The binder covers a long, largely helical surface of a DUF4398 domain-containing protein from Prevotellaceae, where leucine, valine and alanine side chains lie among many charged and polar ones. The binder is a 72-residue miniprotein that lays two helices along this surface.

Target sequence: MKHLVVILLFPMFNLAINAQTSSFYVRQAQSYQREAAYYLRQAESYQREADYYNIQTQNNLRDAEYYVRQKKYDRAKIYQDRARNMADKALVYSHKAVKARDRAADYTKKANAMLSK

Starting binder sequence: DDDDDDKDELIKELAALEIRFNLAVVKARRLKNKAQRQGNREAAEALQEVIDLLEAKARIAGEIIEEVEDDD

The two are predicted to dock like this:
């Protein structure tokens, strides 16, 4: 009687251990996927800031060009200075977006590694 | 004479800005090539958009320099 119950329980016990092990790797992969999604959302936010400042850079350069055509070089320099300030901000946010995408890619690799176990 | 000094200063500042944009393009192309080698198509496409914007700004700065120099 007891040997039959033990024989039937042994394969069920091994299935439960394997399911816990697989569940552990899947949960770890899901944690890494959430980190990747977080950094992708950050990258998109940084990219929108970079896009805004890039547009302002172009607008200020076109204003500088307008005053160059009127030979108002002092006025054109004001808009060139504004364009430079906007371009500096755009470059900062572009670098942050790139770094966030790189970090997201690293977490995606970690998640895929867990799923291949 | 004062106009000539203003022109020279504006040209120097625009040239510095154009150089800054072209250097940023070089960096962005290296990062895009890395993303392509890693199979990260979304990052490569985002970096191509950055490159296009930087090249457009460099072109505008260069056009303004030419307009100032042509004002002889």
């Amino acid at each position: 009687m007891k040997h039959l119950v033990v024989i039937l329980l042994f394969p069920m016990f091994n299935l439960a251990i394997n399911a816990q092990t697989s569940s552990f790797y899947v949960r770890q992969a899901q944690s890494y996927q959430r980190e990747a999604a977080y950094y992708l959302r950050q990258a998109e936010s940084y990219q929108r800031e970079a896009d805004y400042y890039n547009i302002q850079t172009q607008n200020n350069l076109r204003d500088a060009e307008y005053y160059v055509r009127q030979k108002k070089y002092d006025r054109a320099k004001i808009y060139q200075d504004r364009a430079r300030n906007m371009a500096d901000k755009a470059l900062v946010y572009s670098h942050k977006a790139v770094k966030a995408r790189d970090r997201a890619a690293d977490y995606t690799k970690k998640a895929n590694a867990m799923l291949s176990k | 004479d004062d106009d000539d000094d203003d022109k020279d200063e504006l040209i120097k500042e625009l040239a510095a800005l154009e150089i800054r944009f072209n250097l940023a393009v070089v960096k962005a192309r290296r990062l895009k090539n890395k993303a392509q080698r890693q199979g990260n198509r979304e990052a490569a496409e985002a970096l191509q958009e950055v490159i296009d914007l930087l090249e457009a700004k460099a072109r505008i700065a260069g056009e303004i320099i030419e307009e100032v120099e042509d004002d002889d």

The structures and effects described here all come from computational prediction, and no binding has been measured. Each mutant carries substitutions in the binder and is compared with the running best, initially the starting design.

## Mutant 1: E67V

Binder Glu67, late in helix 2, forms a salt bridge with target Arg69 but also lies against the like-charged Glu65. With E67V, predicted affinity is essentially unchanged. The valine packs against target Val68 and Arg69, so nonpolar contact and relief from repulsion may offset the lost salt bridge.

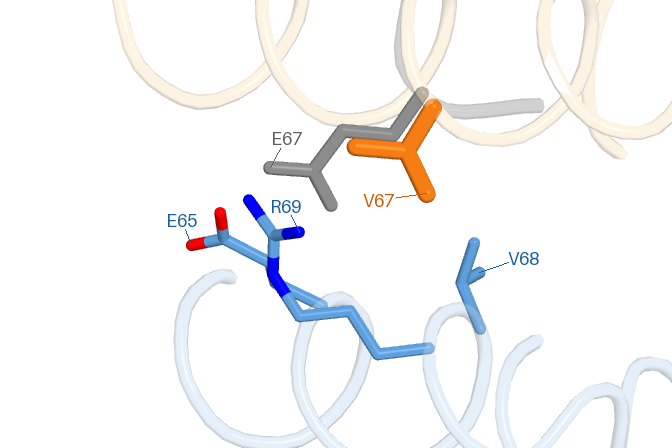
E67V beside target Glu65, Val68 and Arg69, with the old side chain gray, the new one orange and target residues blue. In every panel, a dashed line is a polar contact in that particular model; the text follows the consensus of the predictions, so the two can differ.

## Mutant 2: L10M and A56N

Binder Leu10, in helix 1, rests on target Ala76 and Gln80, while Ala56, in helix 2, only grazes target Gln58. Together, L10M and A56N are predicted to destabilize the complex. The model cannot place this mutant reliably, so no new contacts can be read, and either substitution could be responsible.

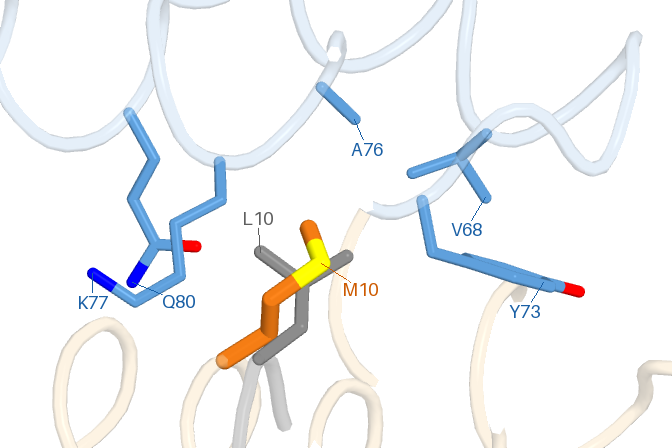
L10M with target Tyr73, Ala76, Lys77 and Gln80.

## Mutant 3: I60K

Binder Ile60, in helix 2, packs against target Gln58 and Leu61. I60K leaves the modelled interface about as good as before. The lysine still touches Leu61 and forms a salt bridge with target Glu65, but binder Leu53 and Lys57 lose packing on target Asn54 and Gln58, respectively. Gains and losses appear to cancel.

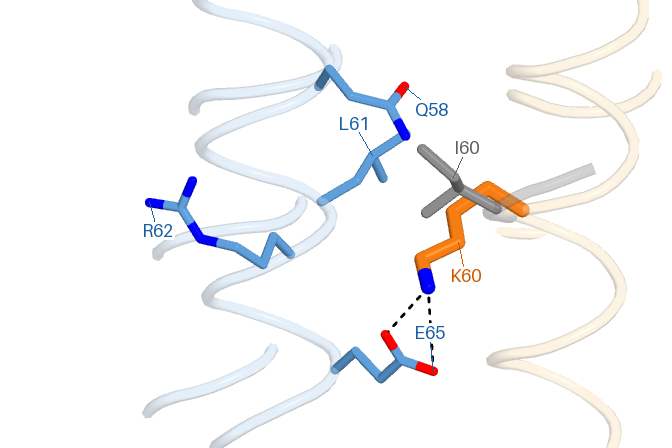
I60K with target Gln58, Leu61, Arg62 and Glu65.

## Mutant 4: L17I and A56L

L17I alters a helix 1 leucine lying against target Arg84, and A56L enlarges the alanine near target Gln58. The result is a large predicted loss, with no dependable binding pose. Branching close to the backbone at 17 or crowding at 56 could be the cause, but the two cannot be separated.

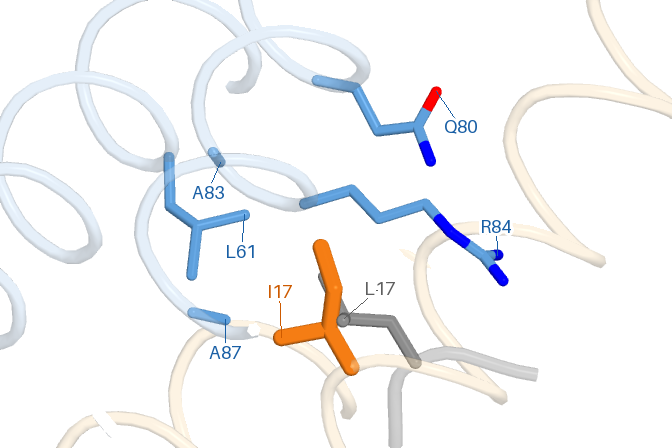
L17I with target Gln80, Ala83, Arg84 and Ala87.

## Mutant 5: K57Q

Binder Lys57, midway along helix 2, hydrogen-bonds to target Asn54 and packs against Thr57 and Gln58. With K57Q, predicted affinity increases, and this mutant becomes the running best. The glutamine keeps those contacts and adds a hydrogen bond to the backbone of Asn54. A compact, neutral amide that can both donate and accept hydrogen bonds probably suits this uncharged polar patch.

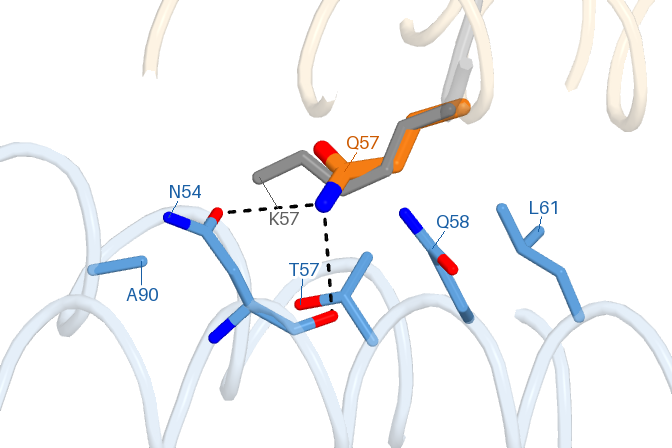
K57Q with target Asn54, Thr57, Gln58 and Leu61.

## Mutant 6: R20Y

Binder Arg20, in helix 1, forms a salt bridge with target Asp88. R20Y has no appreciable effect on predicted affinity and is set aside. The tyrosine hydrogen-bonds to Asp88 and packs against target Arg84 and Leu91, while binder Ala24 also reaches Leu91. The added packing seems just enough to replace the charge pair.

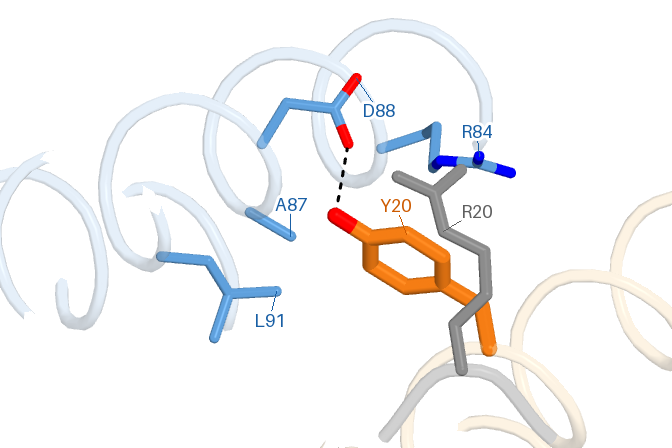
R20Y with target Arg84, Ala87, Asp88 and Leu91.

## Mutant 7: E63D and E67Q

Binder Glu63 and Glu67 form salt bridges with target Arg62 and Arg69, respectively, and both sit near the acidic Glu65. E63D with E67Q brings neither a predicted gain nor a loss. The shorter Asp63 hardly reaches the target, whereas Gln67 hydrogen-bonds to Glu65 and Arg69. The salt bridges may be worth little when they come with repulsion.

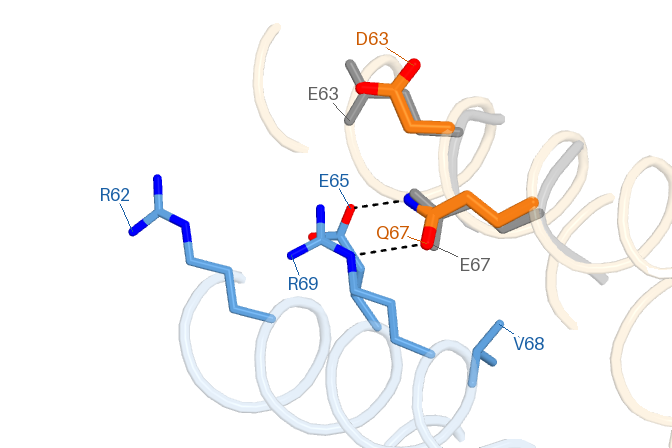
E67Q and E63D with target Arg62, Glu65, Val68 and Arg69.

## Mutant 8: Q57Y and E63Q

Q57Y replaces the glutamine bonded to target Asn54, and E63Q neutralizes the glutamate between target Arg62 and Glu65. The modelled interface deteriorates sharply. Tyr57 retains the glutamine's contacts, Gln63 makes no lasting ones, and binder Leu31 leaves target Val98. These changes explain little. Since mutant 7 tolerates losing the Arg62 salt bridge, the bulky ring is a plausible but unproven cause.

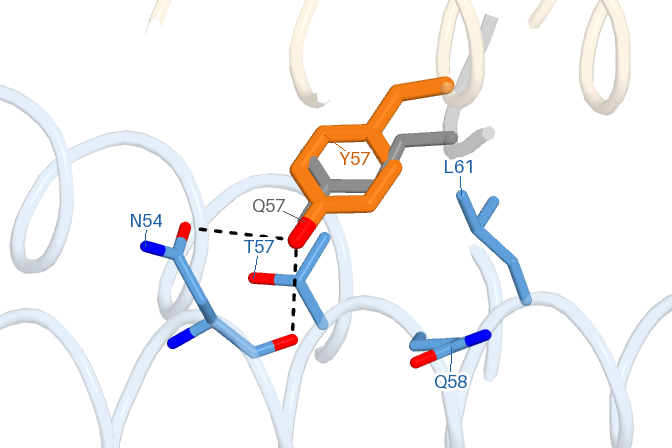
Q57Y with target Asn54, Thr57, Gln58 and Leu61.

## Mutant 9: K7R and L10I

Early in helix 1, binder Lys7 lies against target Tyr73, and Leu10 against Ala76, Lys77 and Gln80. Combining K7R with L10I is predicted to destabilize the complex strongly. Arg7 stays on Tyr73, but Ile10 no longer reaches Gln80, and binder Asp71 loses its salt bridge with target Lys71. Isoleucine's shape may fit poorly, though an effect of the arginine is not excluded.

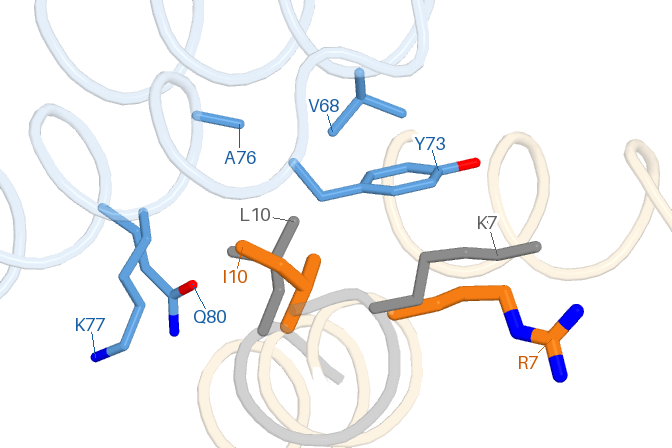
L10I and K7R with target Tyr73, Ala76, Lys77 and Gln80.

## Mutant 10: E13F and D71S

Binder Glu13, in helix 1, only brushes target Gln80 and Arg84. Asp71, at the end of helix 2, forms a salt bridge with the target's loop residue Lys71 and hydrogen-bonds to Tyr73. With E13F and D71S, predicted affinity decreases steeply. Phe13 packs against target Gln80, Ala83 and Arg84, but Ser71 has no stable partner, and binder Leu10 and Ile64 lose some packing. Releasing the helix end may cost more than the ring supplies, or the ring may itself disturb the fit.

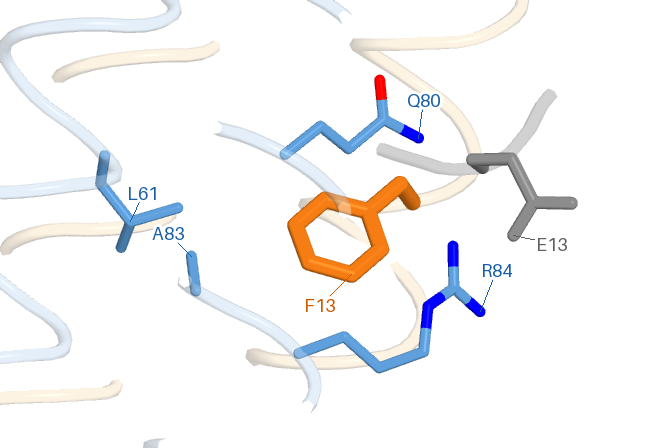
E13F with target Gln80, Ala83 and Arg84.

## Mutant 11: L47W and L53R

In helix 2, binder Leu47 just reaches target Val98, and Leu53 rests on target Asn54. L47W with L53R is predicted to be roughly neutral. Trp47 packs against Val98 and Arg53 stays on Asn54, but binder Leu31 loses Val98 and Gln57 loses target Gln58. The larger side chains seem mainly to redistribute contact.

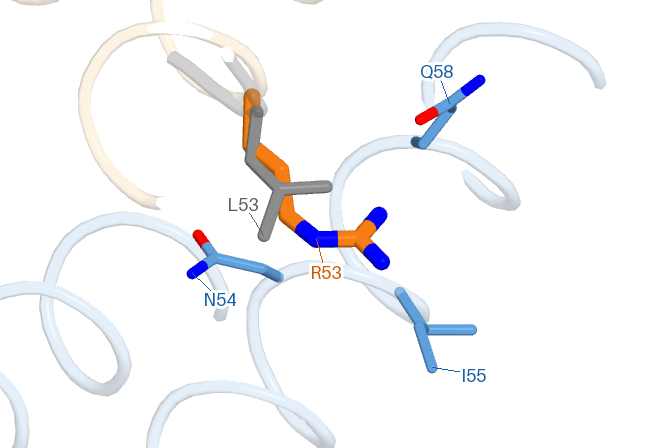
L53R with target Asn54, Ile55 and Gln58.

## Mutant 12: L14T and I60E

Binder Leu14, in helix 1, packs against target Gln80, and Ile60 against target Leu61 and Arg62. L14T and I60E together give a predicted loss. Thr14 scarcely reaches Gln80. Glu60 keeps Leu61 and hydrogen-bonds to the backbone of Arg62, but brings negative charge close to target Glu65. Repulsion would fit the tolerance of lysine at 60, although reduced packing at 14 may matter as much.

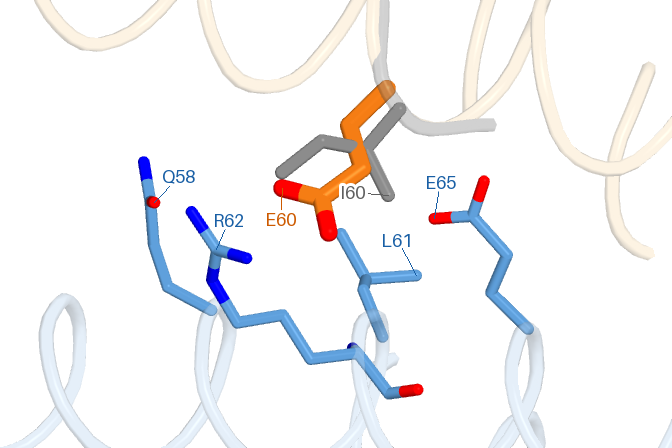
I60E with target Leu61, Arg62 and Glu65.

## Mutant 13: R20Y and A43L

R20Y again replaces the arginine paired with target Asp88, now alongside A43L, early in helix 2, where the alanine makes only glancing contact with target Arg101. The pair is predicted to stabilize the complex, and both substitutions join K57Q in the running best. Tyr20 repeats its earlier contacts, and Leu43 packs against target Val98 and Arg101, while binder Leu31 gives up Val98. Because R20Y alone is neutral, the leucine's added nonpolar contact probably makes the difference, at least when Tyr20 is present.

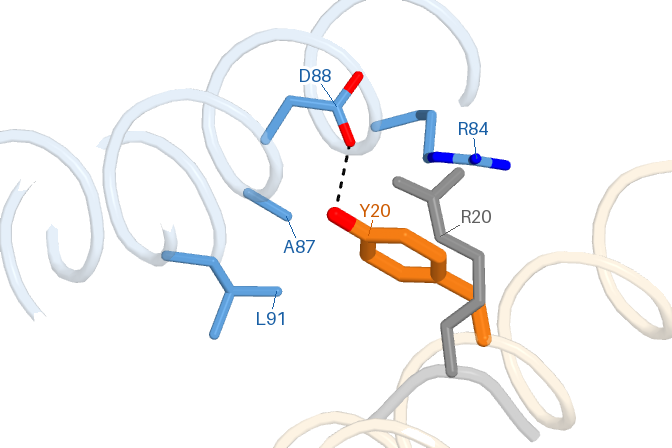
R20Y with target Arg84, Asp88 and Leu91.

## Mutant 14: L43Y and E67Y

L43Y replaces the leucine on target Val98 and Arg101, and E67Y the glutamate beside target Glu65 and Arg69. A large predicted loss follows. Tyr43 touches only Arg101, Tyr67 packs against target Val68 and Arg69, and binder Asp3 and Leu10 lose target Tyr73. Earlier mutants tolerate removing the charge at 67, so lost Val98 packing or the bulk of either ring is a likelier cause.

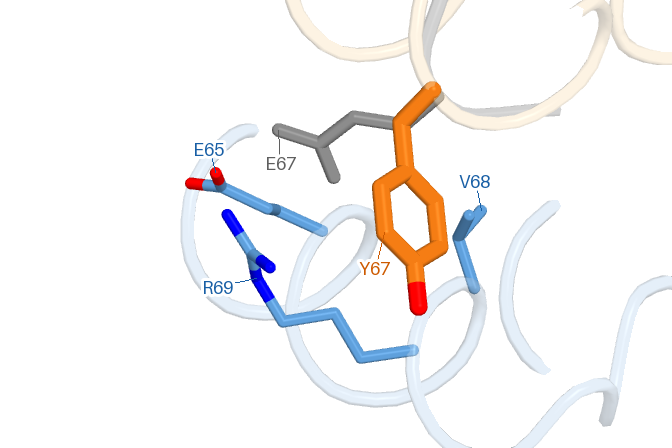
E67Y with target Glu65, Val68 and Arg69.

## Mutant 15: A46K

Binder Ala46, in helix 2, sits at the edge of contact with target Arg101. With A46K, the modelled interface deteriorates severely, and the binder's placement becomes uncertain. A long, positive side chain beside an arginine could cause both crowding and repulsion, though there is no reliable structure to confirm this.

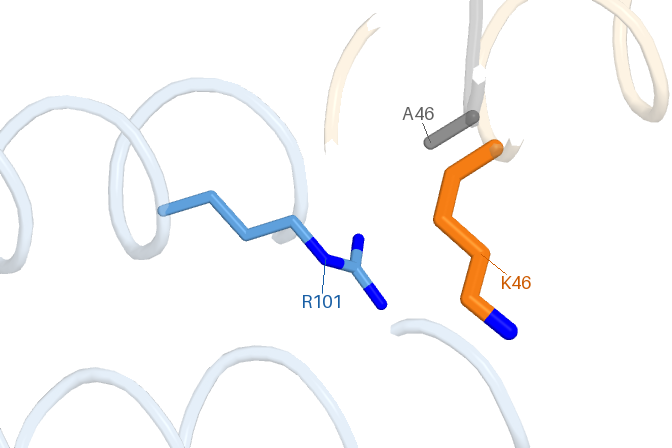
A46K with target Arg101.

## Mutant 16: K12E and L53T

Binder Lys12, in helix 1, has no persistent contact with the target, while Leu53 lies against target Asn54. K12E with L53T yields a predicted gain, and both enter the running best. Glu12 also stays clear of the target, and Thr53 remains on Asn54. Elsewhere, binder Asp3 leaves target Tyr73, while Asp6 settles against Tyr73 and Asp74 and forms a salt bridge with Lys77. Extra negative charge may complement the target's basic residues, or threonine may suit the polar Asn54, but the contacts do not show which substitution helps.

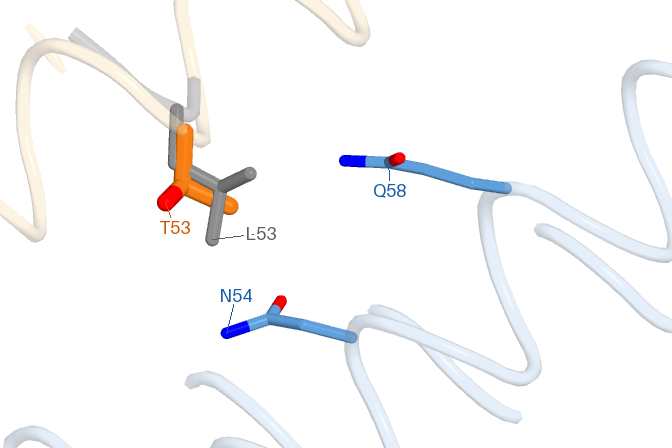
L53T with target Asn54 and Gln58.

## Mutant 17: L10M and I64V

Binder Leu10 now touches target Tyr73, Ala76, Lys77 and Gln80, and Ile64, in helix 2, covers target Leu61, Glu65 and Val68. With L10M and I64V, predicted affinity decreases greatly, and no trustworthy pose emerges. A more flexible side chain at 10 and a smaller one at 64 could each loosen the packing. Every mutant altering Leu10 fares worse, but each carries a second substitution.

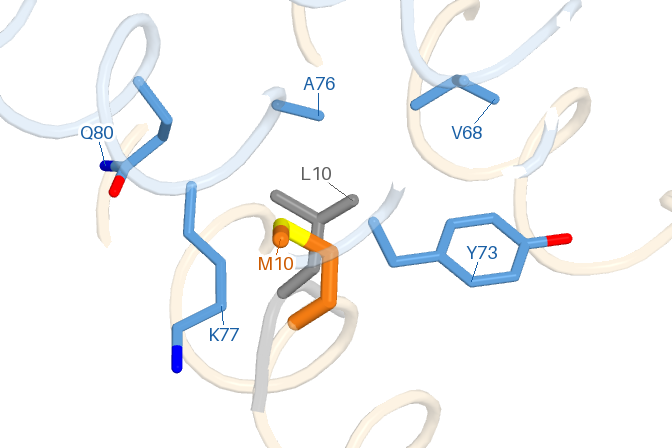
L10M, with the mutant laid onto the earlier design's pose, beside target Tyr73, Ala76, Lys77 and Gln80.

## Mutant 18: L43I

Binder Leu43 packs against target Val98 and Arg101. Its isomeric replacement, L43I, is predicted to destabilize the complex. The isoleucine touches target Arg101 and Asp102 but misses Val98, as tyrosine does. Leucine's shape, branching farther from the backbone, probably lets it reach the valine.

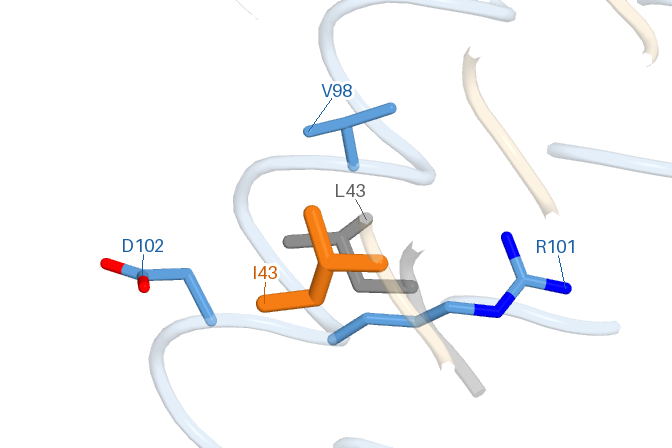
L43I with target Val98, Arg101 and Asp102.

## What the target favors

The best design overall is mutant 16, carrying K12E, R20Y, A43L, L53T and K57Q. Its interface is modelled with confidence, and its predicted binding is much better than that of the starting design.

Final binder sequence: DDDDDDKDELIEELAALEIYFNLAVVKARRLKNKAQRQGNRELAEALQEVIDTLEAQARIAGEIIEEVEDDD

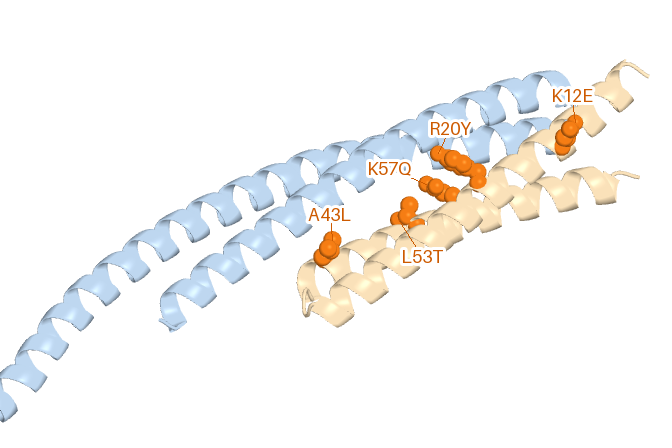
The whole final complex, with the target pale blue, the binder pale orange and side chains that differ from the start as orange spheres.

The predictions most clearly favor a neutral amide at binder position 57, bonded to target Asn54, and leucine at 43, reaching target Val98 and Arg101. They also favor Glu12 and Thr53 as a pair. Aliphatic side chains carry much of the remaining interface: binder Leu10, Leu14 and Leu17 along the target from Tyr73 to Arg84, and Ile64 over Leu61 and Val68. Binder Asp71 ties the end of helix 2 to target Lys71 and Tyr73. These five appear worth keeping, although the evidence comes only from paired substitutions.

There is more freedom at binder position 20, which accepts arginine or tyrosine opposite target Asp88, at 60, which accepts isoleucine or lysine, and at 67, which accepts glutamate, valine or glutamine. The predictions disfavor lysine at 46 beside target Arg101 and isoleucine at 43. Less certainly, they argue against an acid at 60 near target Glu65, tyrosine at 43, 57 or 67, larger residues at 56, and even conservative changes to the closely packed leucines.